Target, a DUF2147 domain-containing protein from Sphingomonadaceae: MVAALLALAVLAGGPAPASPVDGTWHNPKNSVAVKTGVCPDRTAGDTLCGWVVRADDEAQADARDGGTPKLIGAALLRDYRPSGHNKWSGEIFVPDMGRTFGSTLTLVDANTIAVKGCLVGGFFCKTQTWHRG

Starting antibody Fv: VH: DVQLQESGPSLVKPSQTLSLTCSVTGDLSEDDLWSWIRKFPGNRLEYMGYVVYSGVINYNPSLKSRISITRDTSKNQYYLDLNSVTTEDTATYYCANLQSFYWGQGTLVTVSA VL: DIVLTQSPATLSVTPGNSVSLSCRASQSSEVVIHWYQQKSHESPRLLIKYTRERDSGIPSRFRGRGRGTRFRLSINSVETEDFGMYFCQQTGALPVTFGGGTKLEIK

Predicted complex (target, then binder):
């Protein structure tokens, strides 16, 4: 009974359930990979942030040209919060432009997300499909 | 694939309304910016305005009192009306989707007495 | 309005040489630049979108660069098919604006 209670306490104190958008995602060219997870300094487990964990030489050179000297480790997905069924809204930092855009992220299926960024006012939007891996 | 085709008159008299149609084929998105752009003699390009599927419109302020862009989603067409034209409105008129970067072939419209 | 100033107005080049075309924006904070080629009697053809992303089928000799107010289109080893007009376009702010163009012609 004591061992079972201690085992339940350990399980109850284990990691929060993984969000379906947690993981590593690569862009269409597979030139950049982003690791997603709960945003730092948040008490709720439903936020979404993402950091660059892999980038090829061209992506890093483009980022430097755009004013981002260190692409690997950069916070790409910033402060996303649930905004609907399988949807999150937040901001995306675009390293090769040195700019941040309002963005939505949609979970299309278990291995596919759609990331949409728009200019101010919701015009001139770009959507990319990212794949898990 | 998307294709755009301009149609309308090639000659318009001063003070009349220039009216053009853009016919669109292919897959459409609600985010598409169905636009009109013109190229003057001397190679200057001017954005005129756009309409989106929802009916939201943006006009270049330089044309705001003279321009109307409308659409008929059942025909996959959108339209340009430019009122009170002068010879300075002589240009090649393009329909274009500024979201997806597709352009029509353009149509030359001459404004002349 | 954001003014795009392209220079030079005309650029004469011998095929095989490399060139660089300039597009300068009147302000930096909202600019998103695209590049088009337009040959006589044709509609504009997209070359580069979002400063540096080549459109599908565009040869790698075309490269976009820039940030802030200063943008460039490079053409390495110009081919005879490259002669024509080149325009930059911004879509970062309304109204959309275009540069005055650079004519690339045979020397």
């Amino acid at each position: 009974m004591v061992a079972a209670l201690l085992a339940l306490a350990v399980l109850a104190g284990g990691p929060a359930p993984a969000s379906p958008v947690d993981g590593t995602w690569h862009n269409p060219k597979n030139s950049v990979a982003v690791k997603t997870g709960v945003c730092p300094d948040r008490t709720a487990g439903d936020t979404l942030c993402g950091w660059v964990v892999r980038a090829d030489d061209e992506a890093q050179a483009d980022a430097r040209d755009g004013g981002t000297p260190k692409l690997i480790g950069a916070a790409l997905l910033r402060d996303y919060r649930p905004s609907g069924h399988n949807k999150w809204s937040g901001e995306i930092f675009v390293p090769d432009m040195g700019r941040t855009f309002g963005s939505t992220l949609t979970l299309v299926d278990a291995n596919t997300i759609a990331v949409k960024g728009c200019l101010v006012g919701g015009f001139f939007c770009k959507t990319q499909t990212w794949h898990r891996g | 694939d998307v294709q755009l085709q301009e149609s309308g008159p090639s000659l318009v008299k001063p003070s009349q309304t220039l009216s053009l149609t853009c016919s669109v084929t292919g897959d459409l998105s609600e985010d598409d910016l169905w636009s009109w752009i013109r190229k003057f003699p001397g190679n200057r390009l001017e954005y005129m305005g756009y309409v989106v599927y929802s009916g939201v419109i943006n006009y270049n302020p330089s044309l705001k009192s003279r321009i109307s862009i409308t659409r008929d989603t059942s025909k996959n067409q959108y339209y340009l009306d430019l009122n009170s034209v002068t010879t300075e409105d002589t240009a090649t008129y393009y329909c274009a989707n500024l979201q997806s970067f597709y352009w029509g072939q353009g149509t030359l419209v001459t404004v002349s007495a | 309005d954001i003014v795009l100033t392209q220079s030079p107005a005309t650029l004469s080049v011998t095929p095989g040489n490399s060139v660089s075309l300039s597009c300068r924006a009147s302000q930096s904070s909202e600019v998103v630049i695209h590049w088009y080629q337009q040959k006589s009697h044709e509609s504009p053809r997209l070359l580069i979108k979002y400063t540096r992303e080549r459109d599908s089928g565009i040869p790698s000799r075309f490269r976009g660069r820039g940030r802030g107010t200063r943008f460039r289109l490079s053409i390495n080893s110009v081919e005879t098919e490259d002669f024509g007009m080149y325009f930059c376009q911004q879509t970062g702010a309304l109204p959309v604006t275009f540069g005055g163009g650079t004519k690339l012609e045979i020397k």

The site on the target includes a loop carrying Leu119, Val120, Gly121, Phe123 and Phe124, flanked by the strand residues Lys116, Cys125 and Lys126. Asp96, Met97 and Arg99 form another part, as does a largely helical stretch from Glu58 to Gly67.

The structures and binding effects described here are all computed, with none measured. Binder residues are marked VH or VL and numbered sequentially along each chain; unmarked residues belong to the target. Each candidate is made from and compared with the reference, the best design so far.

## Candidate 1: VL 50 and 96

What does VL Y50H/V96I, in CDR-L2 and CDR-L3, do to the starting design?

Result: Predicted affinity is far lower, and the pair is dropped. In the reference, VL Tyr50 lies against Met97 and Lys126, and VL Val96 against Phe124. The candidate cannot be placed reliably on the target. A smaller, more polar ring or a bulkier neighbour for Phe124 could be responsible.

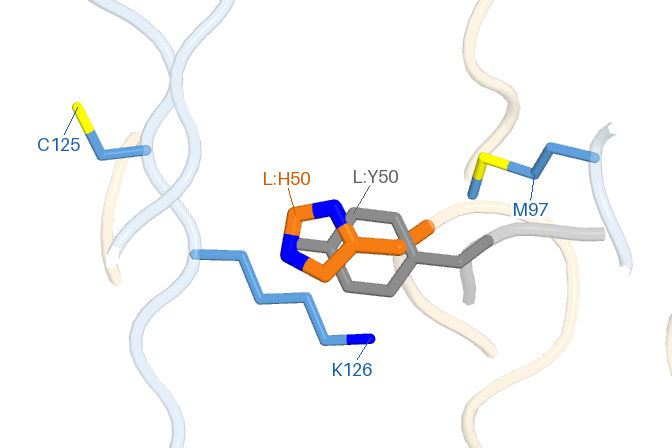
VL Y50H near Met97, Cys125 and Lys126, with the old side chain gray, the new one orange and target residues blue. The close-ups each come from a single predicted structure, whose polar contacts are dashed; a bond that most other predictions lack is treated as absent in the text.

## Candidate 2: VL 50 and 53

How does CDR-L2 respond to VL Y50K/E53P?

Result: The candidate underperforms badly in silico and is set aside. It has no dependable binding geometry. Proline cannot make the salt bridge from VL Glu53 to Lys126, and VL Lys50 would bring a positive charge near that same lysine, so either swap may be harmful.

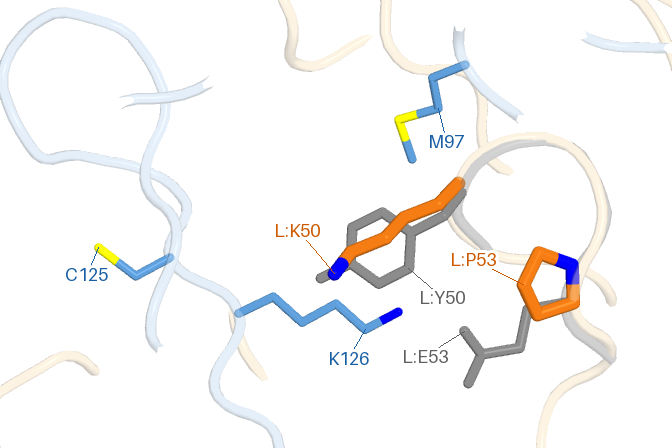
VL Y50K/E53P laid onto the earlier design's pose, beside Met97, Cys125 and Lys126.

## Candidate 3: VH 99 and VL 29

What follows from VH Q99P in CDR-H3 with VL S29T in CDR-L1?

Result: Predicted affinity is about the same, so the reference stays. VH Gln99 touches Phe124 and Cys125 and hydrogen-bonds to the Cys125 backbone; proline keeps only the Phe124 contact. VL 29 just grazes Arg99 as either residue. Elsewhere, VH Tyr50 leaves Phe123 and VL Glu30 loses its backbone bond to Arg99, but new packing on Phe124 and Phe101 may compensate.

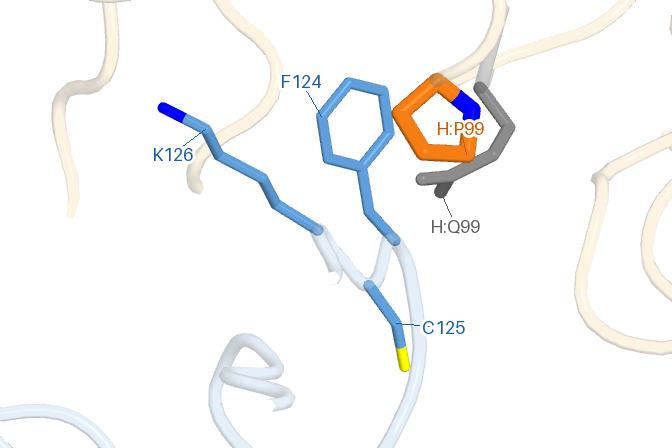
VH Q99P beside Phe124, Cys125 and Lys126.

## Candidate 4: VH 31 and VL 30

What happens when VH D31S/VL E30L removes an acid from each CDR1?

Result: Predicted affinity is lower, and neither swap is kept. Serine gives up the salt bridge from VH Asp31 to Lys116. VL Leu30 only brushes Arg99 and Val120, without the backbone hydrogen bond that VL Glu30 makes to Arg99. Acids probably suit these basic neighbours, though the two losses cannot be weighed separately.

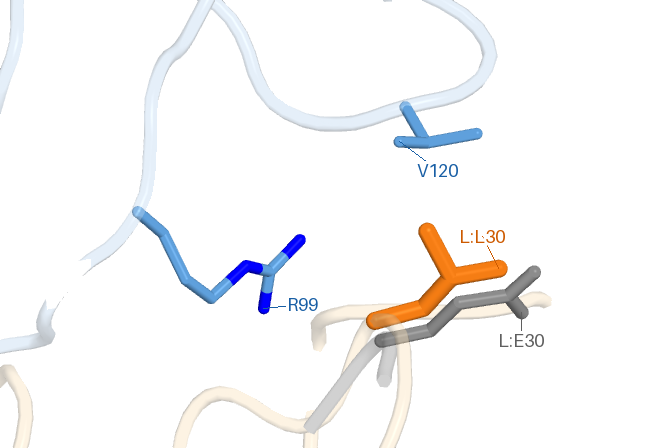
VL E30L beside Arg99 and Val120.

## Candidate 5: VH 56 and VL 50

How does VH V56I/VL Y50R, one swap in each CDR2, compare?

Result: It falls far below the reference in silico and is discarded. No reliable complex emerges. VH Val56 has no stable target contact to lose, so suspicion falls on VL Arg50, which replaces a ring with a positive charge near Lys126.

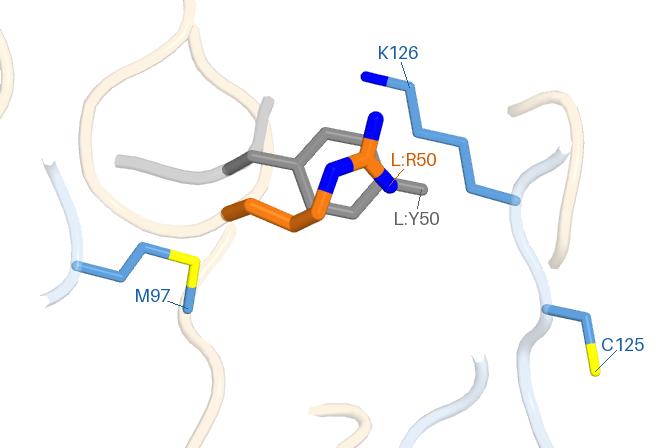
VL Y50R near Met97, Cys125 and Lys126.

## Candidate 6: VH 50

What is the effect of VH Y50F, which removes a hydroxyl from CDR-H2?

Result: Predicted affinity is higher, making this the new reference. Both rings rest on Phe123, and VH Asp31 gains a contact with Cys125. Phenylalanine probably suits this greasy spot because it keeps the aromatic packing without a polar group to bury.

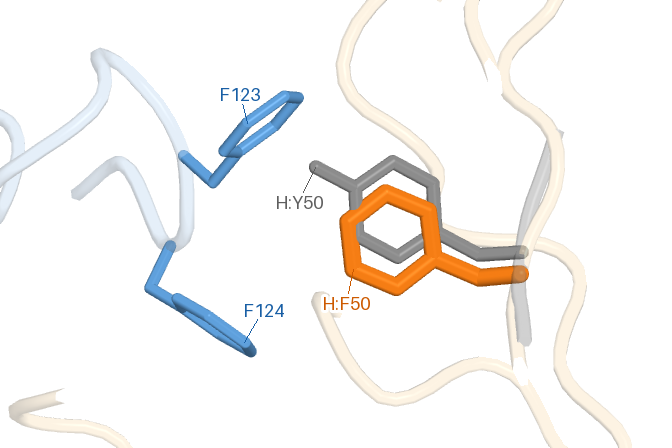
VH Y50F beside Phe123 and Phe124.

## Candidate 7: VH 56 and 99

What does VH V56R/Q99N, in CDR-H2 and CDR-H3, change?

Result: The candidate outperforms the reference in silico, and both swaps carry forward. VH Val56 touches Phe123 in the reference; arginine keeps that contact and reaches far enough to hydrogen-bond to the Gly121 backbone. The shorter VH Asn99 packs less on Cys125 but retains the bond to its backbone and the Phe124 contact. VL Leu94 also picks up Val120. The added hydrogen bond may help, but neither swap is tested alone.

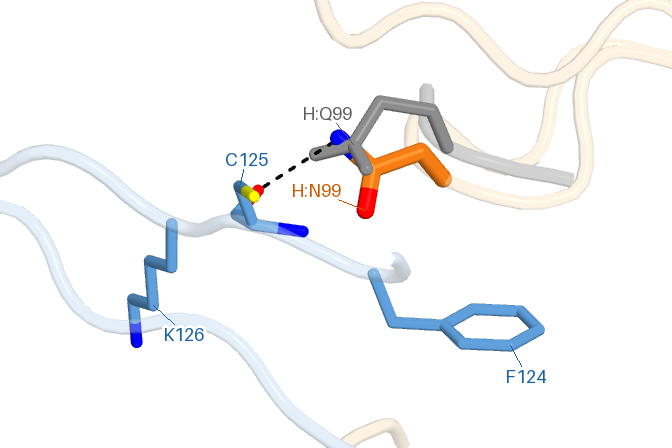
VH Q99N beside Phe124, Cys125 and Lys126.

## Candidate 8: VL 92

How does CDR-L3 respond to the added side chain of VL G92L?

Result: Predicted affinity drops, so glycine stays. VL Gly92 hardly meets Val120, whereas leucine packs against Phe101 and Leu119. However, VL Val32 loses its own hold on Leu119. The new bulk may displace a useful contact or strain a loop that needs glycine's flexibility.

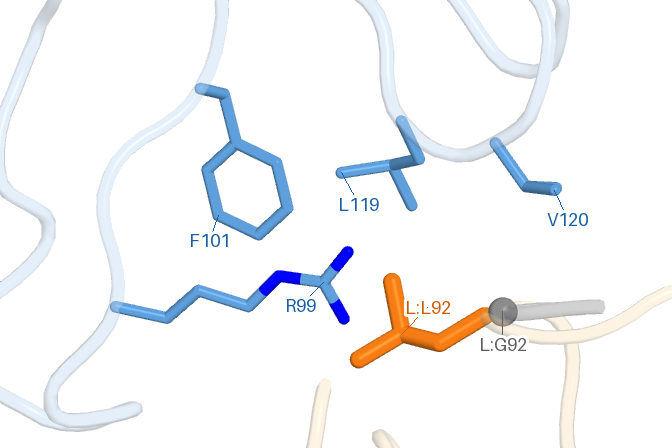
VL G92L among Arg99, Phe101, Leu119 and Val120.

## Candidate 9: VL 50

What comes of enlarging the CDR-L2 ring with VL Y50W?

Result: The candidate roughly ties in silico and is not adopted. Tryptophan keeps tyrosine's contacts with Met97 and Lys126 and adds Leu119, Phe124 and Cys125. There is evidently room for it, but the contacts do not explain why wider packing brings no gain.

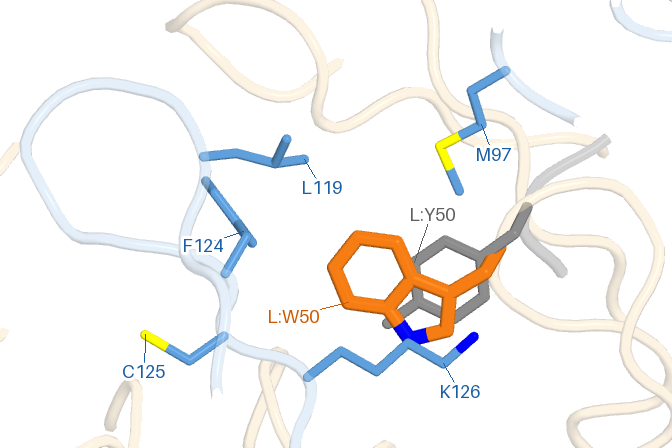
VL Y50W among Met97, Leu119, Phe124, Cys125 and Lys126.

## Candidate 10: VH 50

How does VH F50M, a flexible side chain in place of a ring, fare?

Result: Predicted affinity is much lower, and phenylalanine remains. Methionine still touches Phe123 and Phe124, while VH Arg56 adds a bond to the Gly122 backbone and VH Asn58 reaches Phe123. These contacts do not account for the drop. A flat, rigid ring may simply fit the target's rings better.

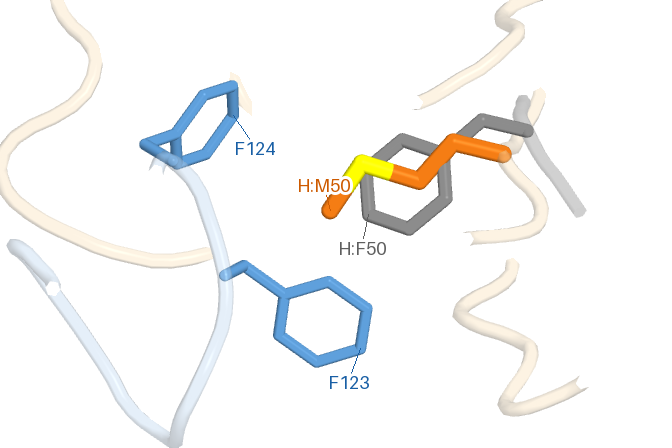
VH F50M beside Phe123 and Phe124.

## Candidate 11: VL 50

What does VL Y50H do on its own?

Result: It underperforms in silico and is left behind. Histidine meets Met97 and Lys126 just as tyrosine does, but its smaller, more polar ring probably covers them less well. This suggests that it contributes to the loss in candidate 1, although the reference has since changed.

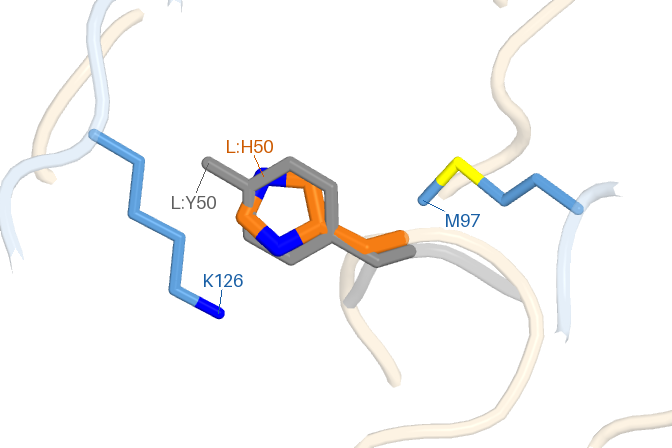
VL Y50H beside Met97 and Lys126.

## Candidate 12: VL 50 and 51

What happens with the neighbouring CDR-L2 swaps VL Y50W/T51L?

Result: Predicted affinity rises, and the pair enters the reference. Tryptophan again extends from Met97 and Lys126 to Leu119, Phe124 and Cys125. VL Thr51 has no lasting target contact, but the longer, nonpolar leucine reaches Met97. Since tryptophan alone only ties, leucine appears to make the difference, perhaps by helping enclose the methionine. Whether it needs tryptophan beside it is untested.

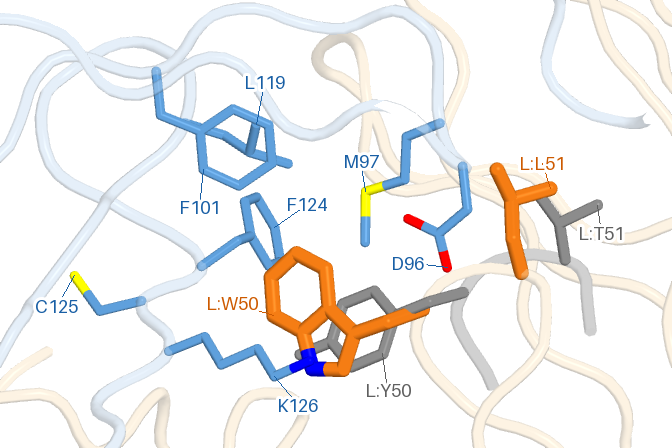
VL Y50W/T51L with Asp96, Met97, Phe101, Leu119, Phe124, Cys125 and Lys126.

## Candidate 13: VH 33 and VL 32

How does VH L33R/VL V32A, one swap in each CDR1, perform?

Result: This pair underperforms in silico, leaving the reference unchanged. Arginine keeps the packing of VH Leu33 on Phe123 and Phe124 and adds bonds to the Gly122 and Phe123 backbone. Alanine only skims Met97 and Leu119, where VL Val32 packs against Leu119. VH Arg56 loses its bond to Gly121, VH Asn99 leaves Phe124, and VH Asp31 leaves Cys125. These losses may outweigh the new bonds, and either swap could be the cause.

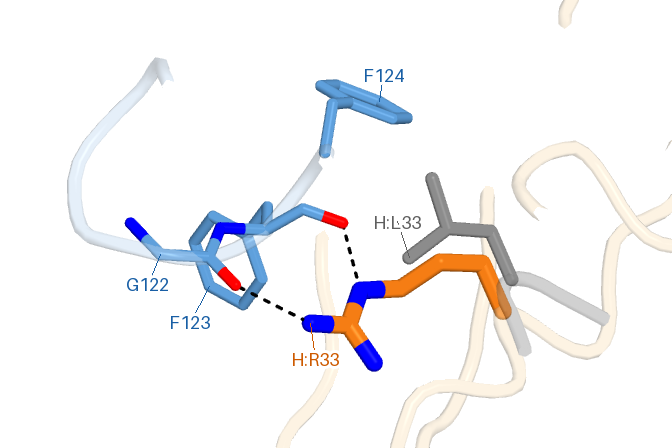
VH L33R beside Gly122, Phe123 and Phe124.

## Candidate 14: VH 50 and VL 52

What does a new tyrosine in each CDR2, VH F50Y/VL R52Y, bring?

Result: Predicted affinity is far lower, so both swaps are dropped. VL Arg52 lies against Asp62, forms salt bridges with Asp65 and Asp96, and hydrogen-bonds to the Asp96 backbone. Uncharged tyrosine merely rests on Asp65 and Asp96. VH Tyr50 has little contact with Phe123, VH Val52 leaves that ring, and VH Arg56 loses its Gly121 bond, though Phe124 gains neighbours. Candidate 6 already favors phenylalanine at VH 50, and the lost charge pairing probably adds to the cost.

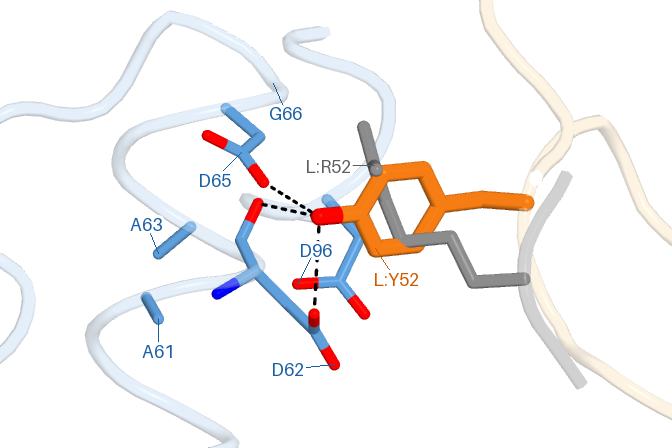
VL R52Y near Ala61, Asp62, Ala63, Asp65, Gly66 and Asp96.

## Candidate 15: VH 30

What is the effect of removing a CDR-H1 charge with VH E30Q?

Result: Predicted affinity barely moves, and the reference stands. VH Glu30 only grazes Lys116, and glutamine makes no persistent contact, so this acid seems peripheral. A hydrogen bond from VL Arg67 to the Arg64 backbone also disappears without evident cost.

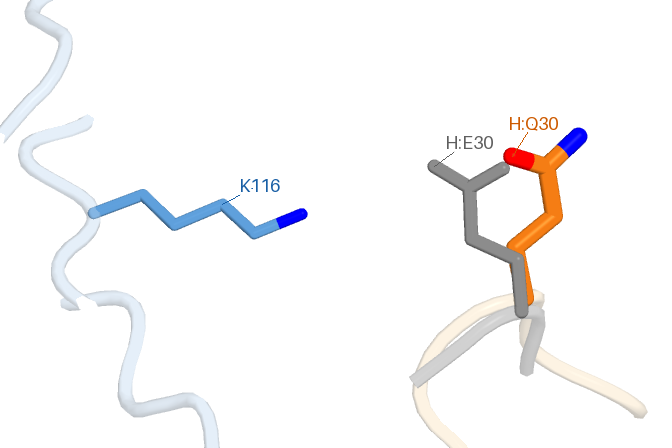
VH E30Q near Lys116.

## The final design and its target

Candidate 12 is the best overall, carrying VH Y50F/V56R/Q99N and VL Y50W/T51L. Its predicted affinity is far higher than the starting design's, and its interface is modelled with confidence.

Final sequence: VH: DVQLQESGPSLVKPSQTLSLTCSVTGDLSEDDLWSWIRKFPGNRLEYMGFVVYSGRINYNPSLKSRISITRDTSKNQYYLDLNSVTTEDTATYYCANLNSFYWGQGTLVTVSA VL: DIVLTQSPATLSVTPGNSVSLSCRASQSSEVVIHWYQQKSHESPRLLIKWLRERDSGIPSRFRGRGRGTRFRLSINSVETEDFGMYFCQQTGALPVTFGGGTKLEIK

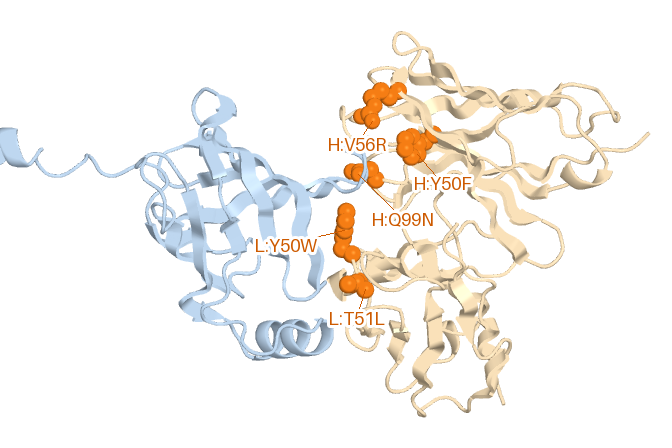
The whole final complex, with the target pale blue, the binder pale orange and side chains that differ from the start as orange spheres.

The predictions favor a nonpolar cradle for Phe123 and Phe124, built from VH Leu33, VH Phe50, VH Val52, VL Leu94 and VL Val96. At VH 50, phenylalanine is preferred over both tyrosine and methionine. Around Met97 and Leu119, they favor a large aromatic at VL 50, best as tryptophan paired with VL Leu51, with VL Val32 nearby. VH Arg56 and VH Asn99, favored as a pair, offer hydrogen bonds to the target loop's backbone.

Complementary charges surround this core in the model: VL Arg52 meets Asp65 and Asp96, while VH Asp31, VL Glu30 and VL Glu53 meet Lys116, Arg99 and Lys126, respectively. Every candidate that replaces one of these underperforms, though always with a second swap present.

The predictions argue against histidine at VL 50, probably against a positive charge there, and against leucine at VL 92. Extra contacts alone are a poor guide, especially when they come at the expense of existing packing.